Shaping a nanobody to fit an Enterobacterales immunity protein

A tryptophan on a strand stands out in a site built mostly from helices. It belongs to the target, an immunity protein from Enterobacterales (possibly just one domain of it), and shares the surface with charged residues, hydrophobic side chains and exposed glycines.

The target sequence is: MIDLDRLAKEENISDVIAFLVRGEGGFGYPQMDRFFSRHNFSVIGNGEFIRVFEQLRQNGIVVWGDKMLVKKGPNWKEPKFVTEKKYGIE

The binder is a 123-residue nanobody that starts as: QVQLVETGGGLVQAGGSLRLSCVASGGTSGIYTMGWFRQAPGKERDFVAGIRWDDGSTYYQDSVKGRFTISRDNAKNTVYLQMNSLKPEDTAVYYCKALLFYGGTPSNYELVWGRGTLVTVSS

Folding the sequences together gives this model.
Amino acid sequence: MIDLDRLAKEENISDVIAFLVRGEGGFGYPQMDRFFSRHNFSVIGNGEFIRVFEQLRQNGIVVWGDKMLVKKGPNWKEPKFVTEKKYGIE
Amino acid sequence: QVQLVETGGGLVQAGGSLRLSCVASGGTSGIYTMGWFRQAPGKERDFVAGIRWDDGSTYYQDSVKGRFTISRDNAKNTVYLQMNSLKPEDTAVYYCKALLFYGGTPSNYELVWGRGTLVTVSS
Repeated sequence: MIDLDRLAKEENISDVIAFLVRGEGGFGYPQMDRFFSRHNFSVIGNGEFIRVFEQLRQNGIVVWGDKMLVKKGPNWKEPKFVTEKKYGIE
Repeated sequence: QVQLVETGGGLVQAGGSLRLSCVASGGTSGIYTMGWFRQAPGKERDFVAGIRWDDGSTYYQDSVKGRFTISRDNAKNTVYLQMNSLKPEDTAVYYCKALLFYGGTPSNYELVWGRGTLVTVSS
């Protein structure tokens, strides 16, 4: 069982966004916003989430899919906390 | 342009209560979240409580859980912070913040801060 509160609060939100979109189907932007609202609201409330998301999009880490879907971009990389197996994620 | 006005600050003894209000005016149709932050003298502005406008979900900093309650009145575009069991460490200027999200794109957002309202808790 993954500790999502700990992941959302301790990790770089850029890495958390990269993690959320790692699946083949990507991850919806509204669902991403709800994830942070649930597990680390301050980054929503202070605008950090939106600023970091735009940086990742501009840097090719994520791209838009259809209907506000967010997908891996050409410069996407596995987040460090995944490669280090910090939360037992494969 | 959206403007936020806080009211309800003042001087109160430890153990007392205050209710803060924040009224949003202007083009408020895009409100996505609203919340409260506070800044004690010599410290950085810190998150207190927030509310998500679409479903009313609320979130709190751990140090205020069980003592503070955020709520809203959609008809008045107003968010409230009920502060109970106040401690001297709650002394700060309290700021209302709104995040507005326009259109269907995340790059079209606005962050708005209020002017703040002073809360002083005497021992």

All structures and outcomes here are computed, with changes in binding judged by how a model rates each predicted interface. Numbering runs sequentially along each chain rather than following an antibody scheme. Each step makes one or two swaps in the parent, the best design so far, and is compared with it. The starting design has no reliable modelled position on the target.

The first step combines D54E in CDR2 with L99P in CDR3, and the variant ranks lower. The first swap lengthens an acidic side chain, while the second restricts the backbone and removes its amide hydrogen. Neither design docks convincingly, so there are no contacts to explain the difference. The starting design remains the parent.

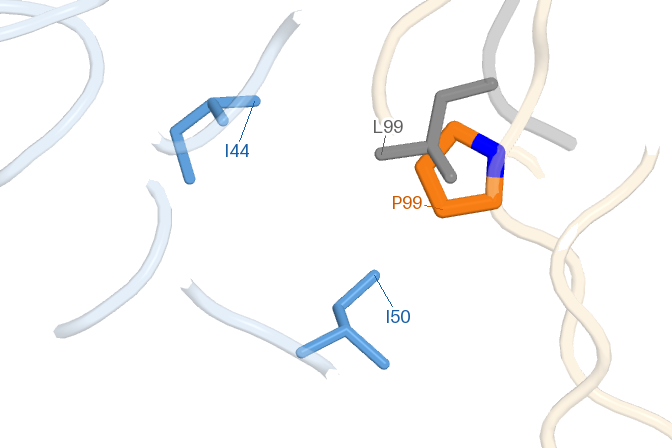
The binder's L99P swap is shown with target I44 and I50, with the old side chain gray, the new one orange and target residues blue. The close-ups each come from a single predicted structure, whose polar contacts are dashed; the description keeps to bonds found in a majority of the models.

K97S, at the base of CDR3, is predicted to strengthen binding greatly. The nanobody now settles into a defined position, with its S97 just grazing target G45. So faint a contact hardly explains the gain. More likely, the long, charged lysine obstructs a close approach to the target's helix, and a small serine allows it. This variant becomes the parent.

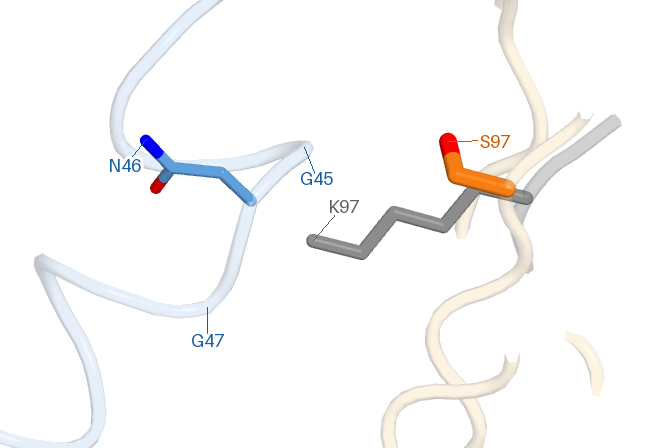
K97S is shown with target G45, N46 and G47.

With R52A in CDR2, predicted affinity is far lower. In the parent, the binder's R52 forms a salt bridge with target D33, hydrogen bonds to target S37 and lies against target R34, despite their like charges. Alanine has neither the reach nor the polar groups for this, which may be why the model can no longer place the nanobody with confidence. The arginine stays.

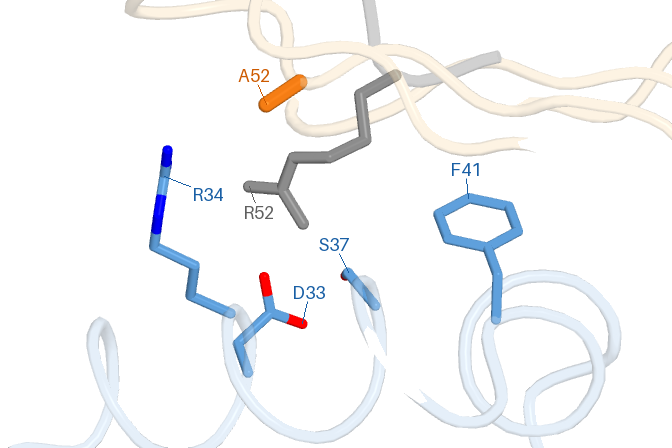
R52A is shown with target D33, R34, S37 and F41.

The CDR2 pair D55W and Y59W scores far below the parent. The binder's D55 normally makes a salt bridge with target R34, and its Y59 rests against target S37 and F41. With tryptophan at both positions, no dependable pose emerges. The lost charge, the added bulk or both could be responsible, and neither swap is kept.

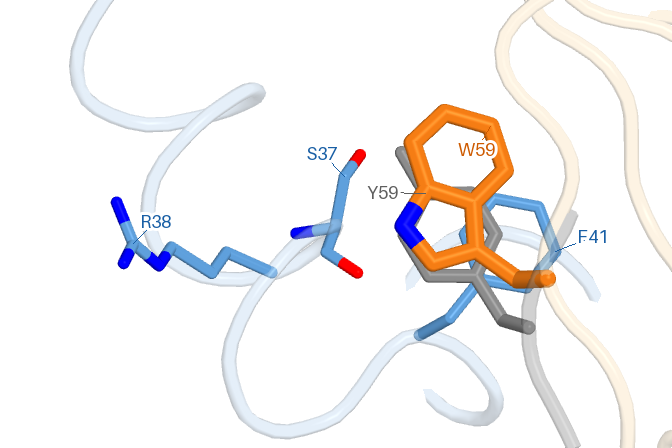
Y59W is shown with target S37, R38 and F41.

T33L in CDR1 together with L111I in CDR3 is predicted to weaken binding. The binder's T33 touches target F41, and leucine extends that contact to target I44. At binder position 111, isoleucine meets target G47 where leucine met N46. Elsewhere, binder P106 gains contact with target M68. These changes sound harmless or helpful and do not explain the drop, a reminder that touching more residues need not mean fitting better. The parent is unchanged.

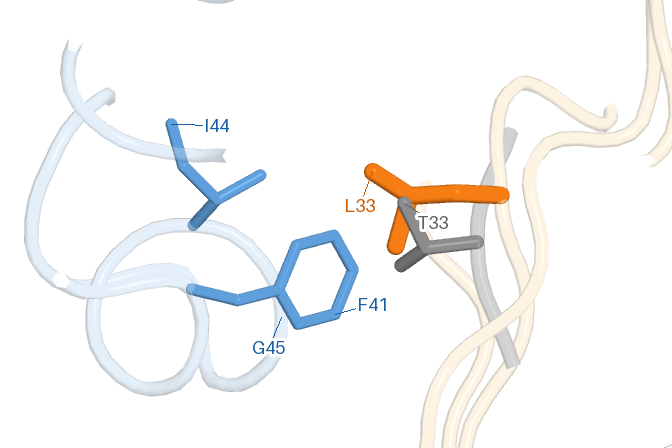
T33L is shown with target F41, I44 and G45.

Y59R, on its own in CDR2, ranks far lower. The parent's tyrosine lays a flat ring against target S37 and F41, whereas the arginine variant has no convincing docked arrangement. A flexible, positive side chain is probably a poor substitute beside an aromatic ring, particularly on a helix that also carries target R38. Tyrosine is retained.

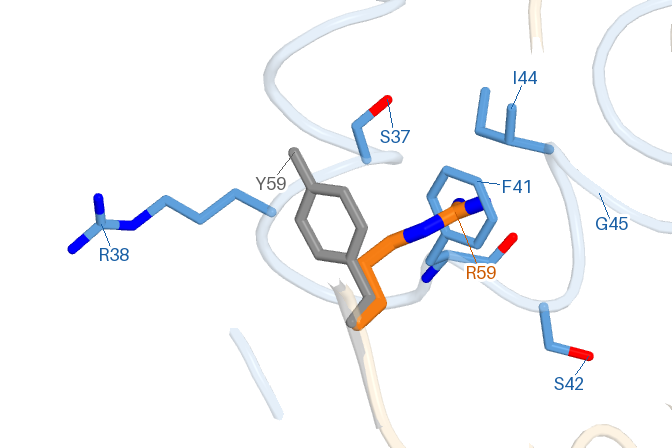
Y59R, laid onto the parent's pose, is shown with target S37, R38, F41, S42, I44 and G45.

The CDR1 swap T33W is predicted to be strongly deleterious. Threonine's contact with target F41 gives way to a complex the model cannot settle. Although this part of the target is hydrophobic, the space beside it probably cannot hold an indole ring. The swap is dropped.

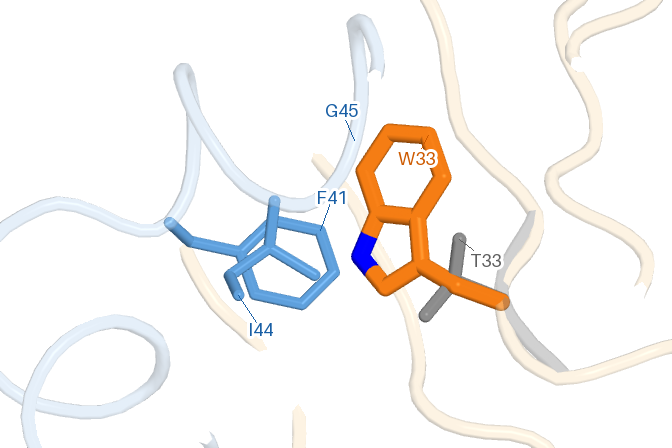
T33W, laid onto the parent's pose, is shown with target F41, I44 and G45.

S107Y in CDR3 is predicted to be neutral. Serine only brushes target E54, while tyrosine both hydrogen bonds to and leans on target W64, the site's tryptophan. Binder L99 also picks up target I50. The position evidently has room for a ring in the model, but the new contacts bring no clear benefit, so the parent stands.

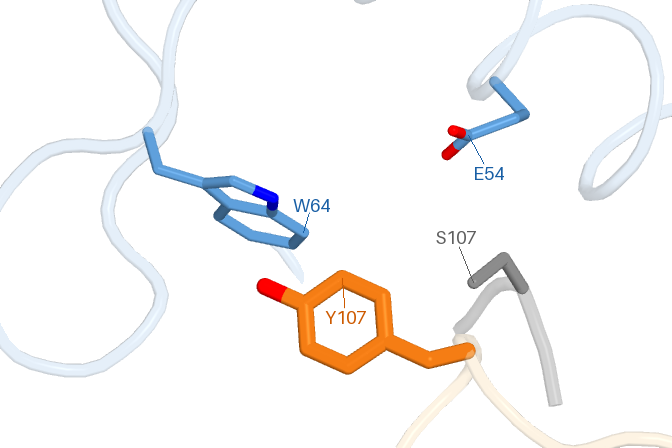
S107Y is shown with target E54 and W64.

R52S in CDR2 scores far below the parent. As with alanine, the pose becomes uncertain, and the arginine's contacts with target D33, R34 and S37 can no longer be traced. Serine can form hydrogen bonds, so polarity alone appears insufficient. The side chain probably needs enough length to reach those partners, and R52 remains.

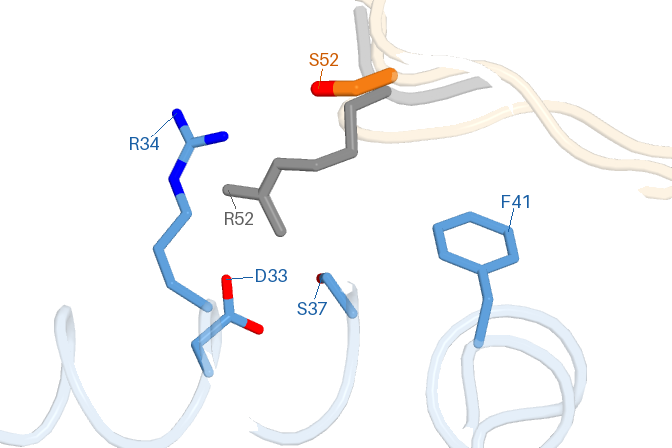
R52S, laid onto the parent's pose, is shown with target D33, R34, S37 and F41.

Pairing T33I in CDR1 with L111F in CDR3 makes predicted affinity much higher. The binder's I33 contacts target F41 and I44, where threonine reached only F41. Its F111 spreads across target G45, N46 and G47, where leucine met only N46. Glycines leave the backbone exposed, offering a surface that a flat ring can plausibly cover well. Binder S97 now hydrogen bonds to the backbone of target G45, binder S107 bonds to target R57, and binder P106 meets target M68.

The earlier leucine at binder position 33 touched the same residues as this isoleucine, which makes it tempting to credit F111. However, the two isomers differ in shape, and neither of the present swaps is tested alone. The gain belongs to the pair, and both pass into the new parent.

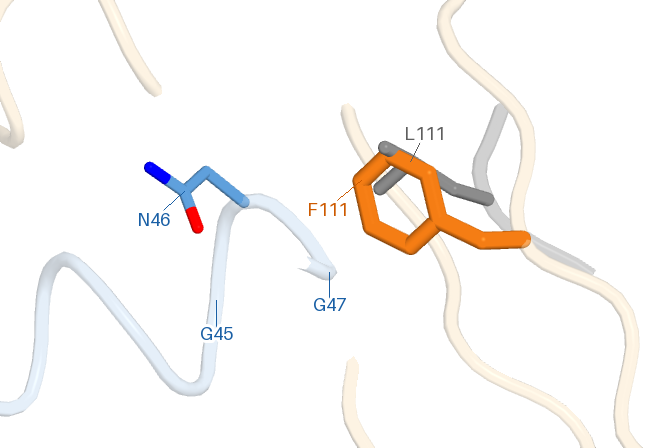
L111F is shown with target G45, N46 and G47.

Y32H in CDR1 is predicted to be beneficial. Tyrosine both hydrogen bonds to target D33 and presses against it, while histidine keeps just the hydrogen bond. A smaller, more polar ring may sit more comfortably beside the carboxylate, though the contacts alone do not establish why it is preferred. H32 is carried forward.

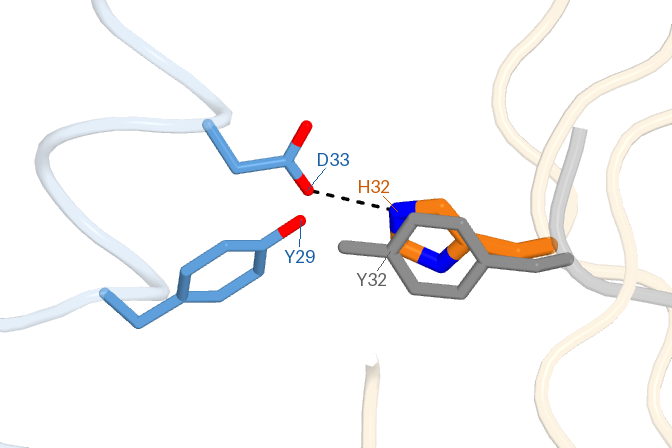
Y32H is shown with target Y29 and D33.

The CDR3 swaps S97P and Y109R together are predicted to weaken binding sharply. Proline loses the serine's hydrogen bond to the backbone of target G45 and is left skimming that residue. Arginine lies against target I50 and E54, as tyrosine did, without forming a salt bridge to the glutamate. Other contacts disappear too: binder L99 with target I50, binder F101 with target Y29, and the hydrogen bond from binder S107 to target E54. This suggests a shift across the loop, though either swap could cause it. Both are discarded.

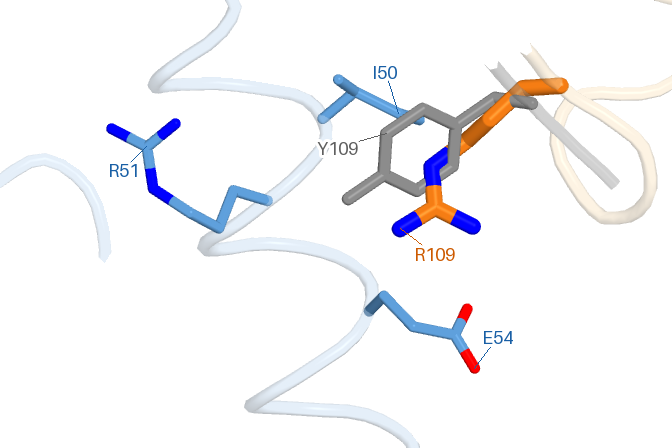
Y109R is shown with target I50, R51 and E54.

D54G in CDR2 ranks about level with the parent. The aspartate's salt bridge to target R34 is gone, and glycine makes no lasting contact in its place. That bridge seems dispensable, perhaps because binder D55 also pairs with the same arginine. With nothing gained, D54 stays.

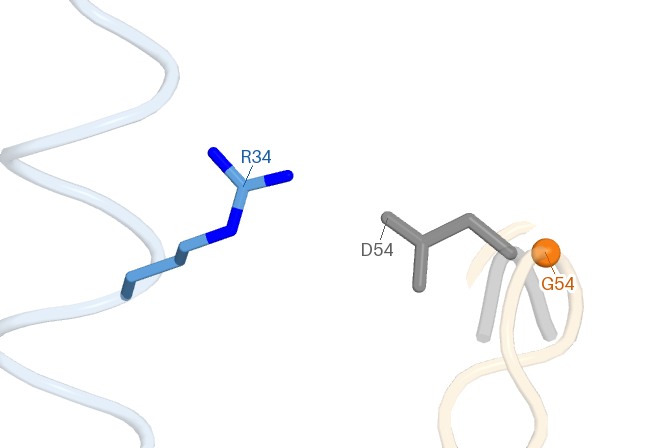
D54G is shown with target R34.

R52Y in CDR2 combined with S107N in CDR3 leaves predicted affinity essentially unchanged. Tyrosine gives up the arginine's salt bridge but hydrogen bonds to target D33 and S37, lying against both and against target R34. It also removes a positive charge from beside R34. Asparagine keeps the serine's hydrogen bonds to target R57 and W64, loses the one to target E54, and adds packing on W64. New hydrogen bonds join binder S57 to target R34 and binder Y109 to target E54.

Set beside the alanine and serine results, this suggests that binder position 52 needs reach and hydrogen bonding more than charge, although the two swaps could be offsetting each other. The parent is retained.

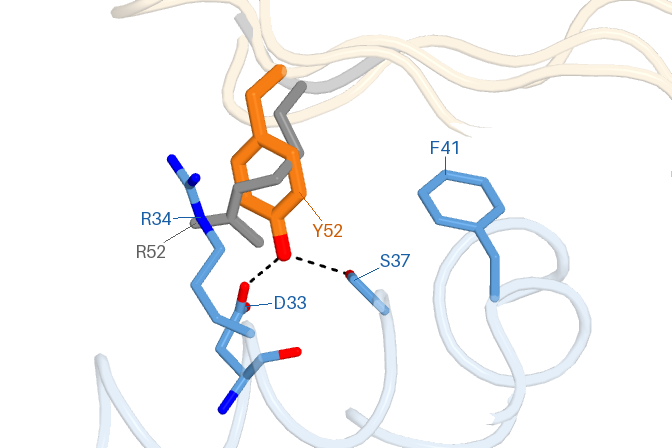
R52Y is shown with target D33, R34, S37 and F41.

G50R in CDR2 ranks far below the parent. The binder's glycine is only just in contact with target F41, and with arginine there the model finds no trustworthy placement. A residue with almost no contact can still matter, since the absence of a side chain probably leaves room for the target's ring. Glycine stays.

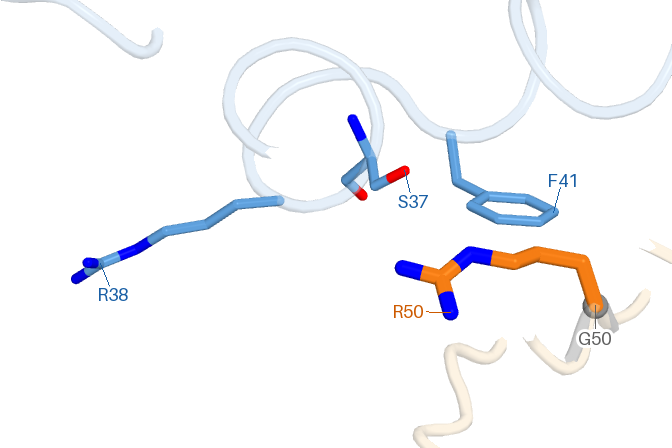
G50R, laid onto the parent's pose, is shown with target S37, R38 and F41.

With P106L in CDR3, predicted affinity is lower. Leucine nestles against target Y29, W64 and M68, just as proline does. Yet binder F101 loses target Y29, and binder S107 loses its hydrogen bonds to target E54 and W64. Proline's rigid ring may hold the loop in a shape that serves its neighbors, so the swap is not carried forward.

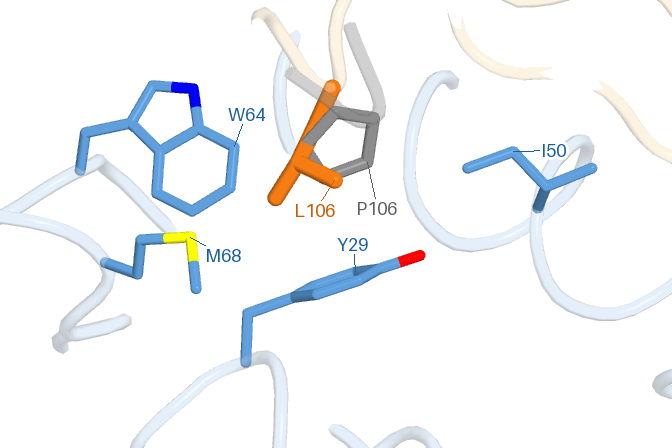
P106L is shown with target Y29, I50, W64 and M68.

The best design overall carries Y32H, T33I, K97S and L111F. It ranks far above the start and has a confidently predicted interface.

Its sequence is: QVQLVETGGGLVQAGGSLRLSCVASGGTSGIHIMGWFRQAPGKERDFVAGIRWDDGSTYYQDSVKGRFTISRDNAKNTVYLQMNSLKPEDTAVYYCSALLFYGGTPSNYEFVWGRGTLVTVSS

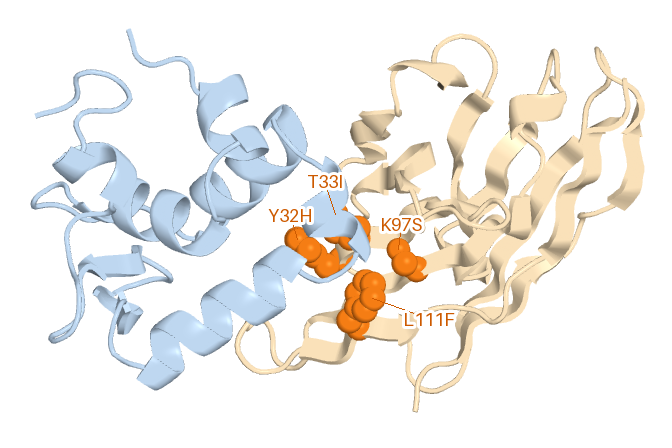
The whole final complex is shown with the target pale blue, the binder pale orange and the side chains that differ from the start as orange spheres.

For this target, the predictions favor a close fit around its F41 and its G45 to G47 stretch. On the binder, that means a small serine at 97, a medium hydrophobic isoleucine at 33 paired with a flat phenylalanine at 111, glycine at 50 and tyrosine at 59. The binder's framework residues F37, F47 and W113 also cover this region, though no step tests them.

Around target D33, R34 and S37, the predictions favor histidine at binder position 32 and a long hydrogen-bonding side chain at 52, either arginine or possibly tyrosine. Binder D55 supplies a salt bridge, while the one from binder D54 appears optional. Toward target Y29, I50 and W64, the preferred CDR3 keeps L99, F101 and Y109 for packing and P106 for shape, with some freedom at 107.

The predictions argue against lysine at binder position 97, tryptophan at 33, arginine at 50 or 59, short side chains at 52 and leucine at 106. New prolines in CDR3 also deserve caution, though they are only tried alongside other swaps.